# Mutating an antibody Fv against a mycobacterial barstar-domain protein

The target is a barstar (barnase inhibitor) domain-containing protein from Mycobacteriales.

Target sequence (residues written without a prefix): MEDDVRVQLPADYVMRAVRGTKMNSIAGVFDEFAAALQFPYYFGENKDAFEECLRDLEEFLGAASGYVIVVRDAECVLASQRDEFGWLTDALRYVGGWWSARQSPVAFRVLALSSYPDGRHRWSTVEVQSPGR

Starting Fv (heavy chain H: and light chain L:, each numbered sequentially): VH: QVQLVESGPALVKPTQTLTLTCSFSGFSLNNYNIAISWIRQPPGKALEWLALIFYTDAKRYSSSLKTRLTISKDTSKSQVVLTMTNMDPVDTATYYCARMTLLGVSGALTADLWGRGTLVTVSS VL: QPVLTQPPSASGTPGQRVTISCSGSSSNIILLIISWYQQVPGTAPKLLIYGDSDRRSGVPDRFSGSKSATSASLAISGLQSEDEADYYCAAGPLTEVGPLVFGGGTKLTVL

This is the structural model for those sequences.
């Protein structure tokens, strides 16, 4: 449960939630992440700008030892653009690696939550795209 | 072939410094999602993580052993080197080189490829 | 540092389902990302499960992982003689990125 996660987070972690029901398309992903993570008003609303903003969370949310993104209703994410799911998971994986490989590491965690009782969602069966970056 | 190969085996005396070299092939240490790690296993005991290094030269060490460990790399040779000072008989173990990879979006590295291991014996 | 506790042994007969647990000292395991490793005696460990429940490519469907607030489980259905091995859970601490903490291991015997 999201509340249980928040209680257990170290004080210098930042947690934000994004709503899968608002992210059925790439445009929804951009809007929801921008609102939850406080992307600047000049956010270009494209894939490259999205990744750049995810590497700048210190500027938007302040310095932290970790950033936790909770994805509610994760099964809904990109439901109207299923072929784009690989891009999103590759982008989040790349960003997580970028934060991890710093001299002073910062945790970057994505916790996918399902609205189904059995916890089903596509995130646990993510198809691996070419690593070519 | 994608593989990692540890140097050794080795026999060292108490107080000596251990140096192990991991040679890897079939992949490159060239992106944020991969690191090389050392993990050991005393005979009949559990696995214990020791250290890792990213291609950025960022390094992590076991908190209990950090004063004894140094990890470094030579990217041109596809090698990672571990040194461990002041060896003691309790450090007798199989030492593994492993690739640490970020396989999913959760943000956690896992040891997805392991070398065969090398036995290090510390005795007087 | 998290402590991951596993039963020291487990057993089953061919065809059965066996579950191996991995529990934390409190409710801190909910924030940990669990992975599972198989080690056949005399060989290096192999990654089976990452991200709590995702199977590594090439791992049979009969291996599955799950996690609750206080424990994680590796389930092996349709048990086969080649499944006889040591099994380790592992996780990194919350405040560091990269380190792995391993459980004590579970020796699985196929009767």
């Amino acid at each position: 449960m999201e509340d249980d996660v928040r209680v257990q987070l170290p004080a210098d972690y930042v947690m934000r939630a994004v709503r899968g029901t608002k992210m059925n398309s790439i445009a929804g992903v951009f809007d929801e992440f921008a609102a939850a993570l406080q992307f600047p008003y000049y956010f270009g609303e494209n894939k490259d700008a999205f990744e750049e903003c995810l590497r700048d969370l210190e500027e938007f949310l302040g310095a932290a030892s970790g950033y936790v993104i909770v994805v509610r209703d994760a099964e809904c994410v990109l439901a109207s653009q299923r072929d784009e799911f690989g891009w999103l998971t590759d982008a989040l994986r790349y960003v997580g690696g970028w934060w991890s490989a710093r001299q002073s590491p910062v945790a970057f965690r994505v916790l996918a939550l399902s609205s189904y009782p059995d916890g089903r969602h596509r995130w646990s069966t993510v198809e691996v795209q070419s690593p070519g970056r | 072939q994608v593989q990692l190969v540890e140097s050794g085996p080795a026999l060292v005396k108490p107080t000596q410094t251990l140096t192990l070299t991991c040679s890897f092939s079939g992949f490159s240490l060239n992106n944020y999602n991969i690191a090389i790690s050392w993990i050991r296993q005393p005979p009949g005991k559990a696995l214990e993580w020791l250290a890792l290094i990213f291609y950025t030269d960022a390094k992590r060490y076991s908190s209990s052993l950090k004063t004894r460990l140094t990890i470094s790399k030579d990217t041109s040779k596809s090698q990672v080197v571990l040194t461990m000072t002041n060896m003691d008989p309790v450090d007798t173990a199989t030492y593994y080189c492993a690739r640490m990879t970020l396989l999913g979006v959760s943000g956690a590295l896992t040891a997805d490829l392991w070398g065969r291991g090398t036995l290090v014996t510390v005795s007087s | 540092q998290p402590v991951l506790t596993q039963p020291p042994s487990a057993s089953g007969t061919p065809g059965q389902r066996v579950t191996i647990s991995c529990s934390g000292s409190s409710s801190n395991i909910i924030l940990l990302i669990i992975s599972w490793y198989q080690q056949v005696p005399g060989t290096a460990p192999k990654l089976l499960i990452y991200g709590d429940s995702d199977r590594r490519s090439g791992v049979p469907d009969r291996f599955s992982g799950s996690k609750s607030a206080t424990s994680a489980s590796l389930a092996i259905s349709g048990l086969q003689s080649e499944d006889e091995a040591d099994y380790y859970c592992a996780a990194g601490p919350l405040t560091e990125v990269g380190p792995l903490v391993f459980g004590g291991g579970t020796k699985l015997t196929v009767l």

All structures and binding effects described here are computed predictions, not measurements.

## 1. H:L102D and L:V97F

The first template, or best design so far, is the starting Fv. H:L102 in CDR-H3 rests on the target's helical R93 and G96, while L:V97 in CDR-L3 lies against S100, P105 and A107.

What this pair does, basically, is reduce predicted binding sharply. The pose shifts, H:D102 keeps only R93, and L:F97 finds no stable partner. Aspartate may cover the helix poorly, or phenylalanine may be too bulky, but their effects cannot be separated.

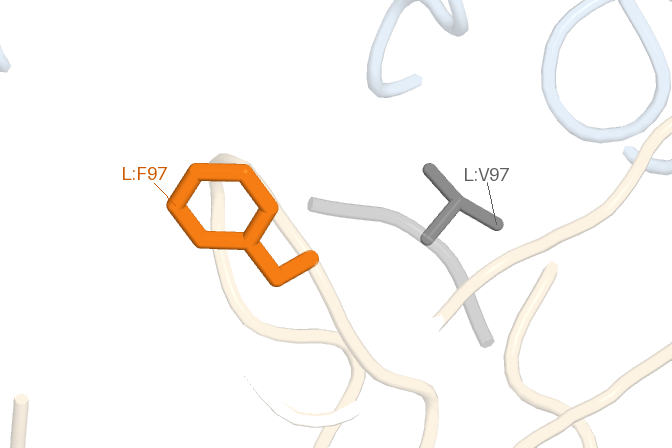
L:V97F with the old binder overlaid on the new pose, the old side chain gray and the new orange; target residues, blue in close-ups, are too distant to appear. Here and below, any dashes link polar atoms that lie close in one sampled model; a bond that most other predictions lack is treated as absent in the text.

## 2. L:L94R and L:T95V

In CDR-L3, the backbone of L:L94 hydrogen-bonds to Y13, and L:T95 grazes P10 and Y13.

As far as predicted binding goes, this pair is strongly detrimental. L:R94 meets P10 and loses the Y13 bond. L:V95 settles on P105 and A107, while L:V97 loses both of these and S100. The loop seems to rearrange, though either mutation could be responsible.

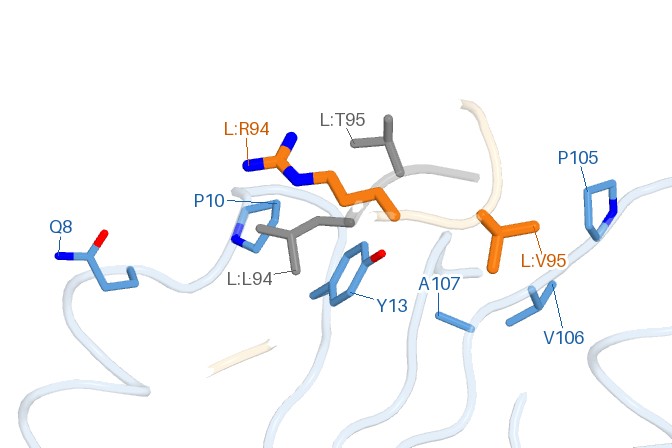
L:L94R and L:T95V beside target Q8, P10, Y13, P105, V106 and A107.

## 3. L:E96K

L:E96, also in CDR-L3, lightly touches R109 on a target strand.

The L:E96K form is predicted to grip the target far less tightly. Lysine only brushes D12, and despite new contacts elsewhere, hydrogen bonds from H:N33 to R93 and H:T56 to Q103 disappear. Putting a positive charge near R109 plausibly turns attraction into repulsion.

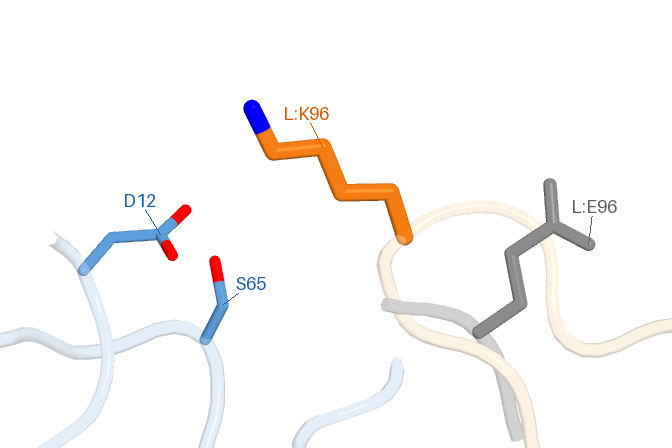
L:E96K with target D12 and S65.

## 4. H:A58G

H:A58 in CDR-H2 sits against the target loop residue Q103.

Grafting H:A58G onto the template greatly loosens its predicted grip. Glycine hardly reaches Q103, H:T56 loses its backbone hydrogen bond to that residue, and H:F54 leaves S100. Removing the methyl group probably costs both packing and loop rigidity.

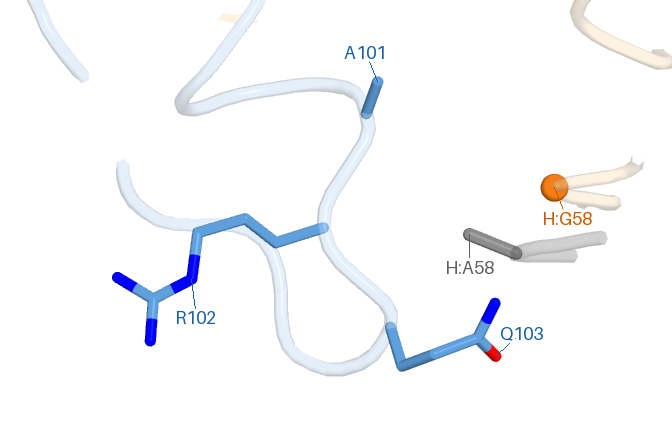
H:A58G near target A101, R102 and Q103.

## 5. H:V105N

H:V105 in CDR-H3 nestles among T89, L92, V110 and W123, a largely hydrophobic patch joining helix, strand and loop.

What H:V105N does is cut predicted binding severely. Asparagine retains only L92, and the H:N33 bond to R93 and L:D54 contact with S124 also go. A polar amide likely pays for shedding water here without finding hydrogen-bond partners in return.

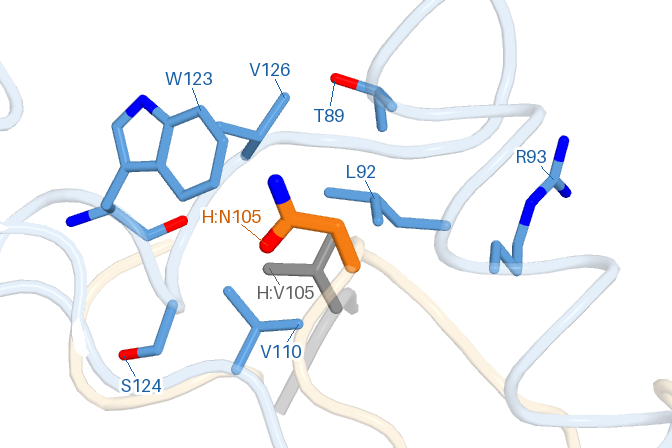
H:V105N among target T89, L92, R93, V110, W123, S124 and V126.

## 6. H:S106V

The next CDR-H3 residue, H:S106, skims the strand at F108, R109 and V110.

For predicted binding, H:S106V is highly detrimental. Valine skims the same residues, while H:N33 loses its bond to the R93 backbone. The local contacts do not explain so large a drop, although a branched, nonpolar side chain might disturb the loop.

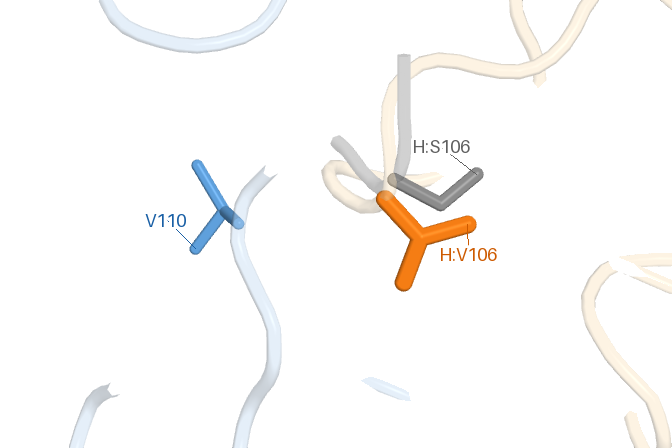
H:S106V next to target V110.

## 7. H:Y32D

H:Y32 in CDR-H1 lies along the target helix, covering Y94, G97, W98 and A101.

The H:Y32D form grips the target more tightly in the prediction and becomes the template. Aspartate makes a salt bridge with R93. H:N33 loses its bond to R93, but H:N31 now packs against Y94 and G97, and H:I34 against G97. The gain probably comes from adding a charge pair while neighbours take over part of the ring's surface.

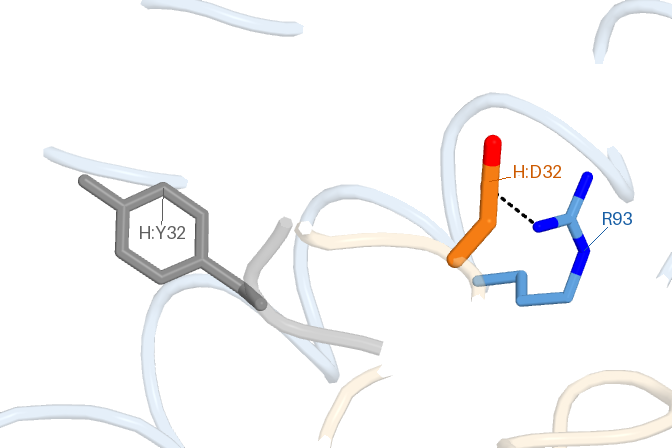
H:Y32D and target R93, with the old binder overlaid on the new pose.

## 8. H:L102I and L:R56P

In the new template, H:L102 touches R93, G96 and G97. L:R56 in CDR-L2 has no consistent target contact.

Grafting this pair onto the template leaves its predicted grip about the same, and neither mutation is kept. Isoleucine holds R93 and G96 but not G97, and proline makes no stable contact. In CDR-L1, L:N28 gains a backbone hydrogen bond to Q8 and L:I30 reaches V126, without evident benefit.

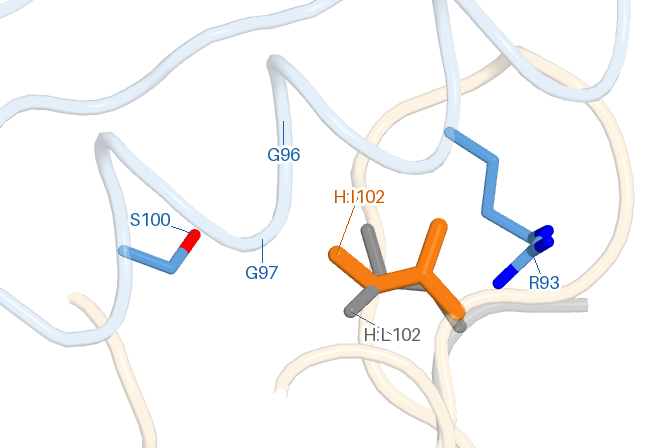
H:L102I against target R93, G96, G97 and S100.

## 9. H:D32Y and L:R56P

This variant restores tyrosine where H:D32 pairs with R93, and again replaces the non-contacting L:R56.

What the combination does is reduce predicted binding, so the template stands. The pose shifts and tyrosine regains Y94, G97, W98 and A101, at the expense of the salt bridge and the H:N31 and H:I34 packing. Proline remains out of contact. Given variants 7 and 8, the reversion is the likelier cause.

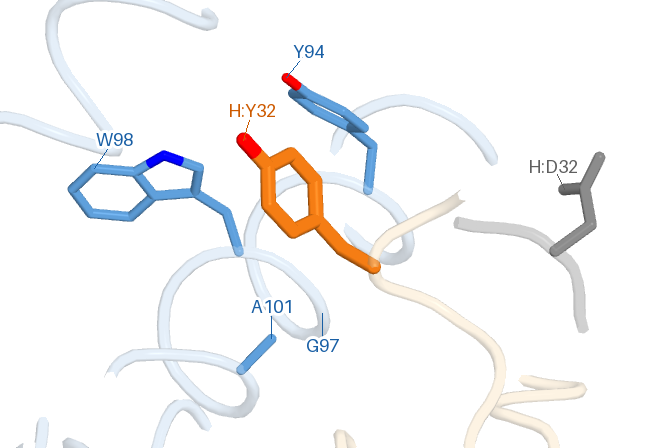
H:D32Y with target Y94, G97, W98 and A101, the old binder overlaid on the new pose.

## 10. H:R60V

H:R60 in CDR-H2 leans on P105. In the starting design it also hydrogen-bonds to the backbone of S100 and R102.

As far as predicted binding goes, H:R60V is very detrimental. No reliable pose emerges, so any explanation is tentative. Valine lacks the reach and the hydrogen-bond donors that probably let arginine engage the end of the helix and the following loop.

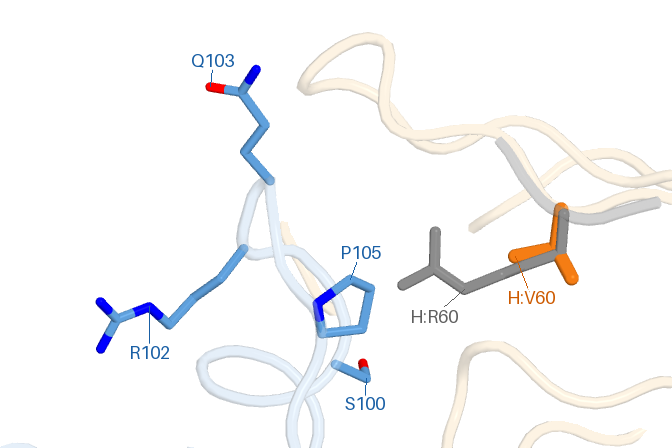
H:R60V with target S100, R102, Q103 and P105.

## 11. H:L102I

Here H:L102, which contacts R93, G96 and G97, is mutated alone.

The H:L102I form is predicted to grip about as tightly as the template and is not adopted. Again it keeps R93 and G96 and gives up G97. Either aliphatic side chain seems adequate against the flat surface that these glycines leave on the helix.

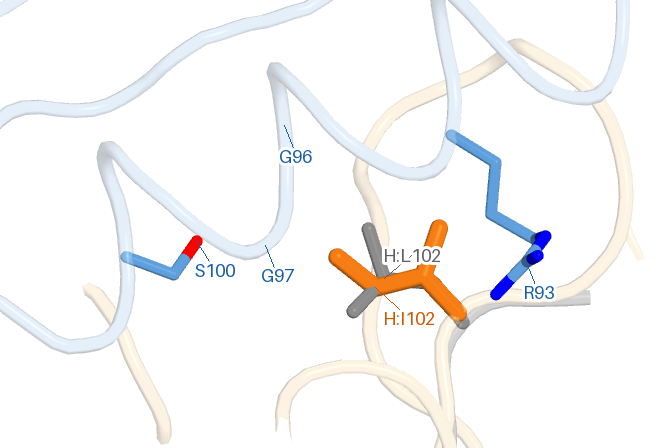
H:L102I beside target R93, G96, G97 and S100.

## 12. H:N33D and H:L103I

Neither H:N33 in CDR-H1 nor H:L103 in CDR-H3 touches the target consistently in this template.

Grafting both mutations on loosens the predicted grip greatly. H:D33 forms a salt bridge with the C-terminal R133, while H:I103 stays out of contact. Meanwhile H:L102 leaves G96, and two backbone hydrogen bonds vanish, H:S106 to V110 and H:G107 to R109. Whichever mutation is responsible, a bridge to a probably mobile tail seems poor compensation for unseating CDR-H3.

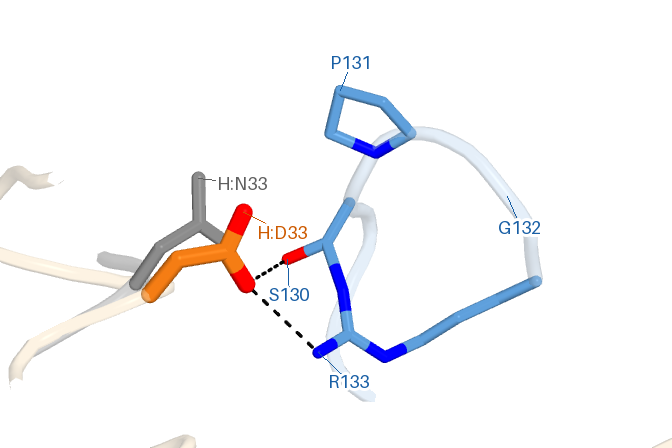
H:N33D near target S130, P131, G132 and R133.

## 13. H:G107R

H:G107 in CDR-H3 hydrogen-bonds through its backbone to R109.

What H:G107R does is lower predicted binding steeply. The pose shifts, and arginine merely grazes T125, V126 and E127. The R109 bond is lost, along with the H:S106 bond to V110 and packing on G96 and D4. Glycine probably permits a close approach to the strand that a long, positive side chain prevents.

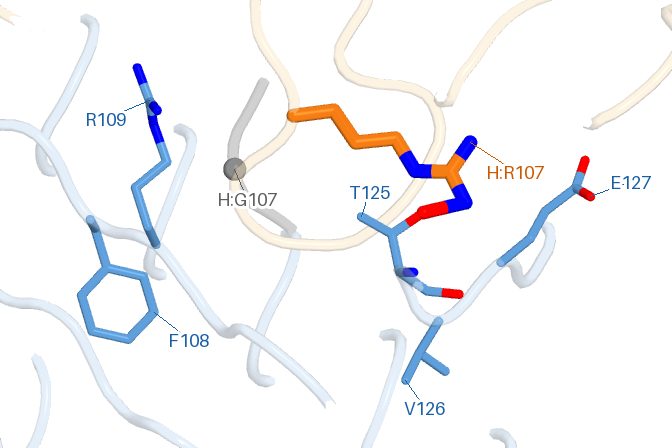
H:G107R with target F108, R109, T125, V126 and E127.

## 14. H:S106D and L:P93A

H:S106 now shares a backbone-to-backbone hydrogen bond with V110, while L:P93 in CDR-L3 has only slight contact with R109.

For predicted binding, this pair is beneficial, and it becomes the template. H:D106 loses the V110 bond and just brushes F108, R109 and V110, but the backbones of L:A93 and L:L94 both gain hydrogen bonds to R109. Replacing proline may free CDR-L3 to adjust, and aspartate may suit the nearby positive charge. Neither mutation is tested alone, so neither can take the credit.

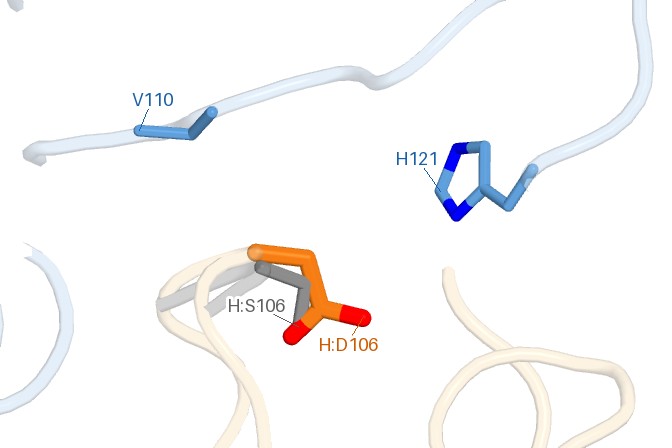
H:S106D near target V110 and H121.

## What this target wants from a binder

The best design carries H:Y32D, H:S106D and L:P93A. Its modelled interface is confident, and it is predicted to bind far better than the starting Fv.

Final sequence: VH: QVQLVESGPALVKPTQTLTLTCSFSGFSLNNDNIAISWIRQPPGKALEWLALIFYTDAKRYSSSLKTRLTISKDTSKSQVVLTMTNMDPVDTATYYCARMTLLGVDGALTADLWGRGTLVTVSS VL: QPVLTQPPSASGTPGQRVTISCSGSSSNIILLIISWYQQVPGTAPKLLIYGDSDRRSGVPDRFSGSKSATSASLAISGLQSEDEADYYCAAGALTEVGPLVFGGGTKLTVL

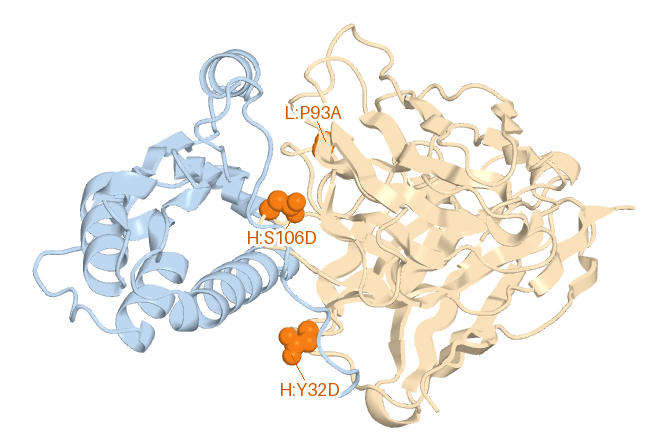
The final complex, with the target pale blue, the binder pale orange and the mutated side chains as orange spheres.

Along the helix, the predictions favor aspartate at H:32 to pair with R93, leucine or isoleucine at H:102 over G96, and hydrophobic valine at H:105 among T89, L92, V110 and W123. Around the helix end and the loop through Q103 and P105, they favor keeping the methyl group of H:A58 and the long, hydrogen-bonding H:R60.

At the strand, R109 takes backbone hydrogen bonds from H:G107, L:A93, L:L94 and L:E96. The predictions favor glycine at H:107, glutamate at L:96, and H:D106 together with L:A93. Evidence for keeping L:L94 and L:T95 by Y13, and L:V97 on P105 and A107, is less direct because they change only in pairs.

The predictions disfavor positive side chains near R109, a polar amide at H:105, valine at H:106, and trimming H:58 or H:60. They also suggest that a new salt bridge is worthwhile only if CDR-H3 stays seated on the target.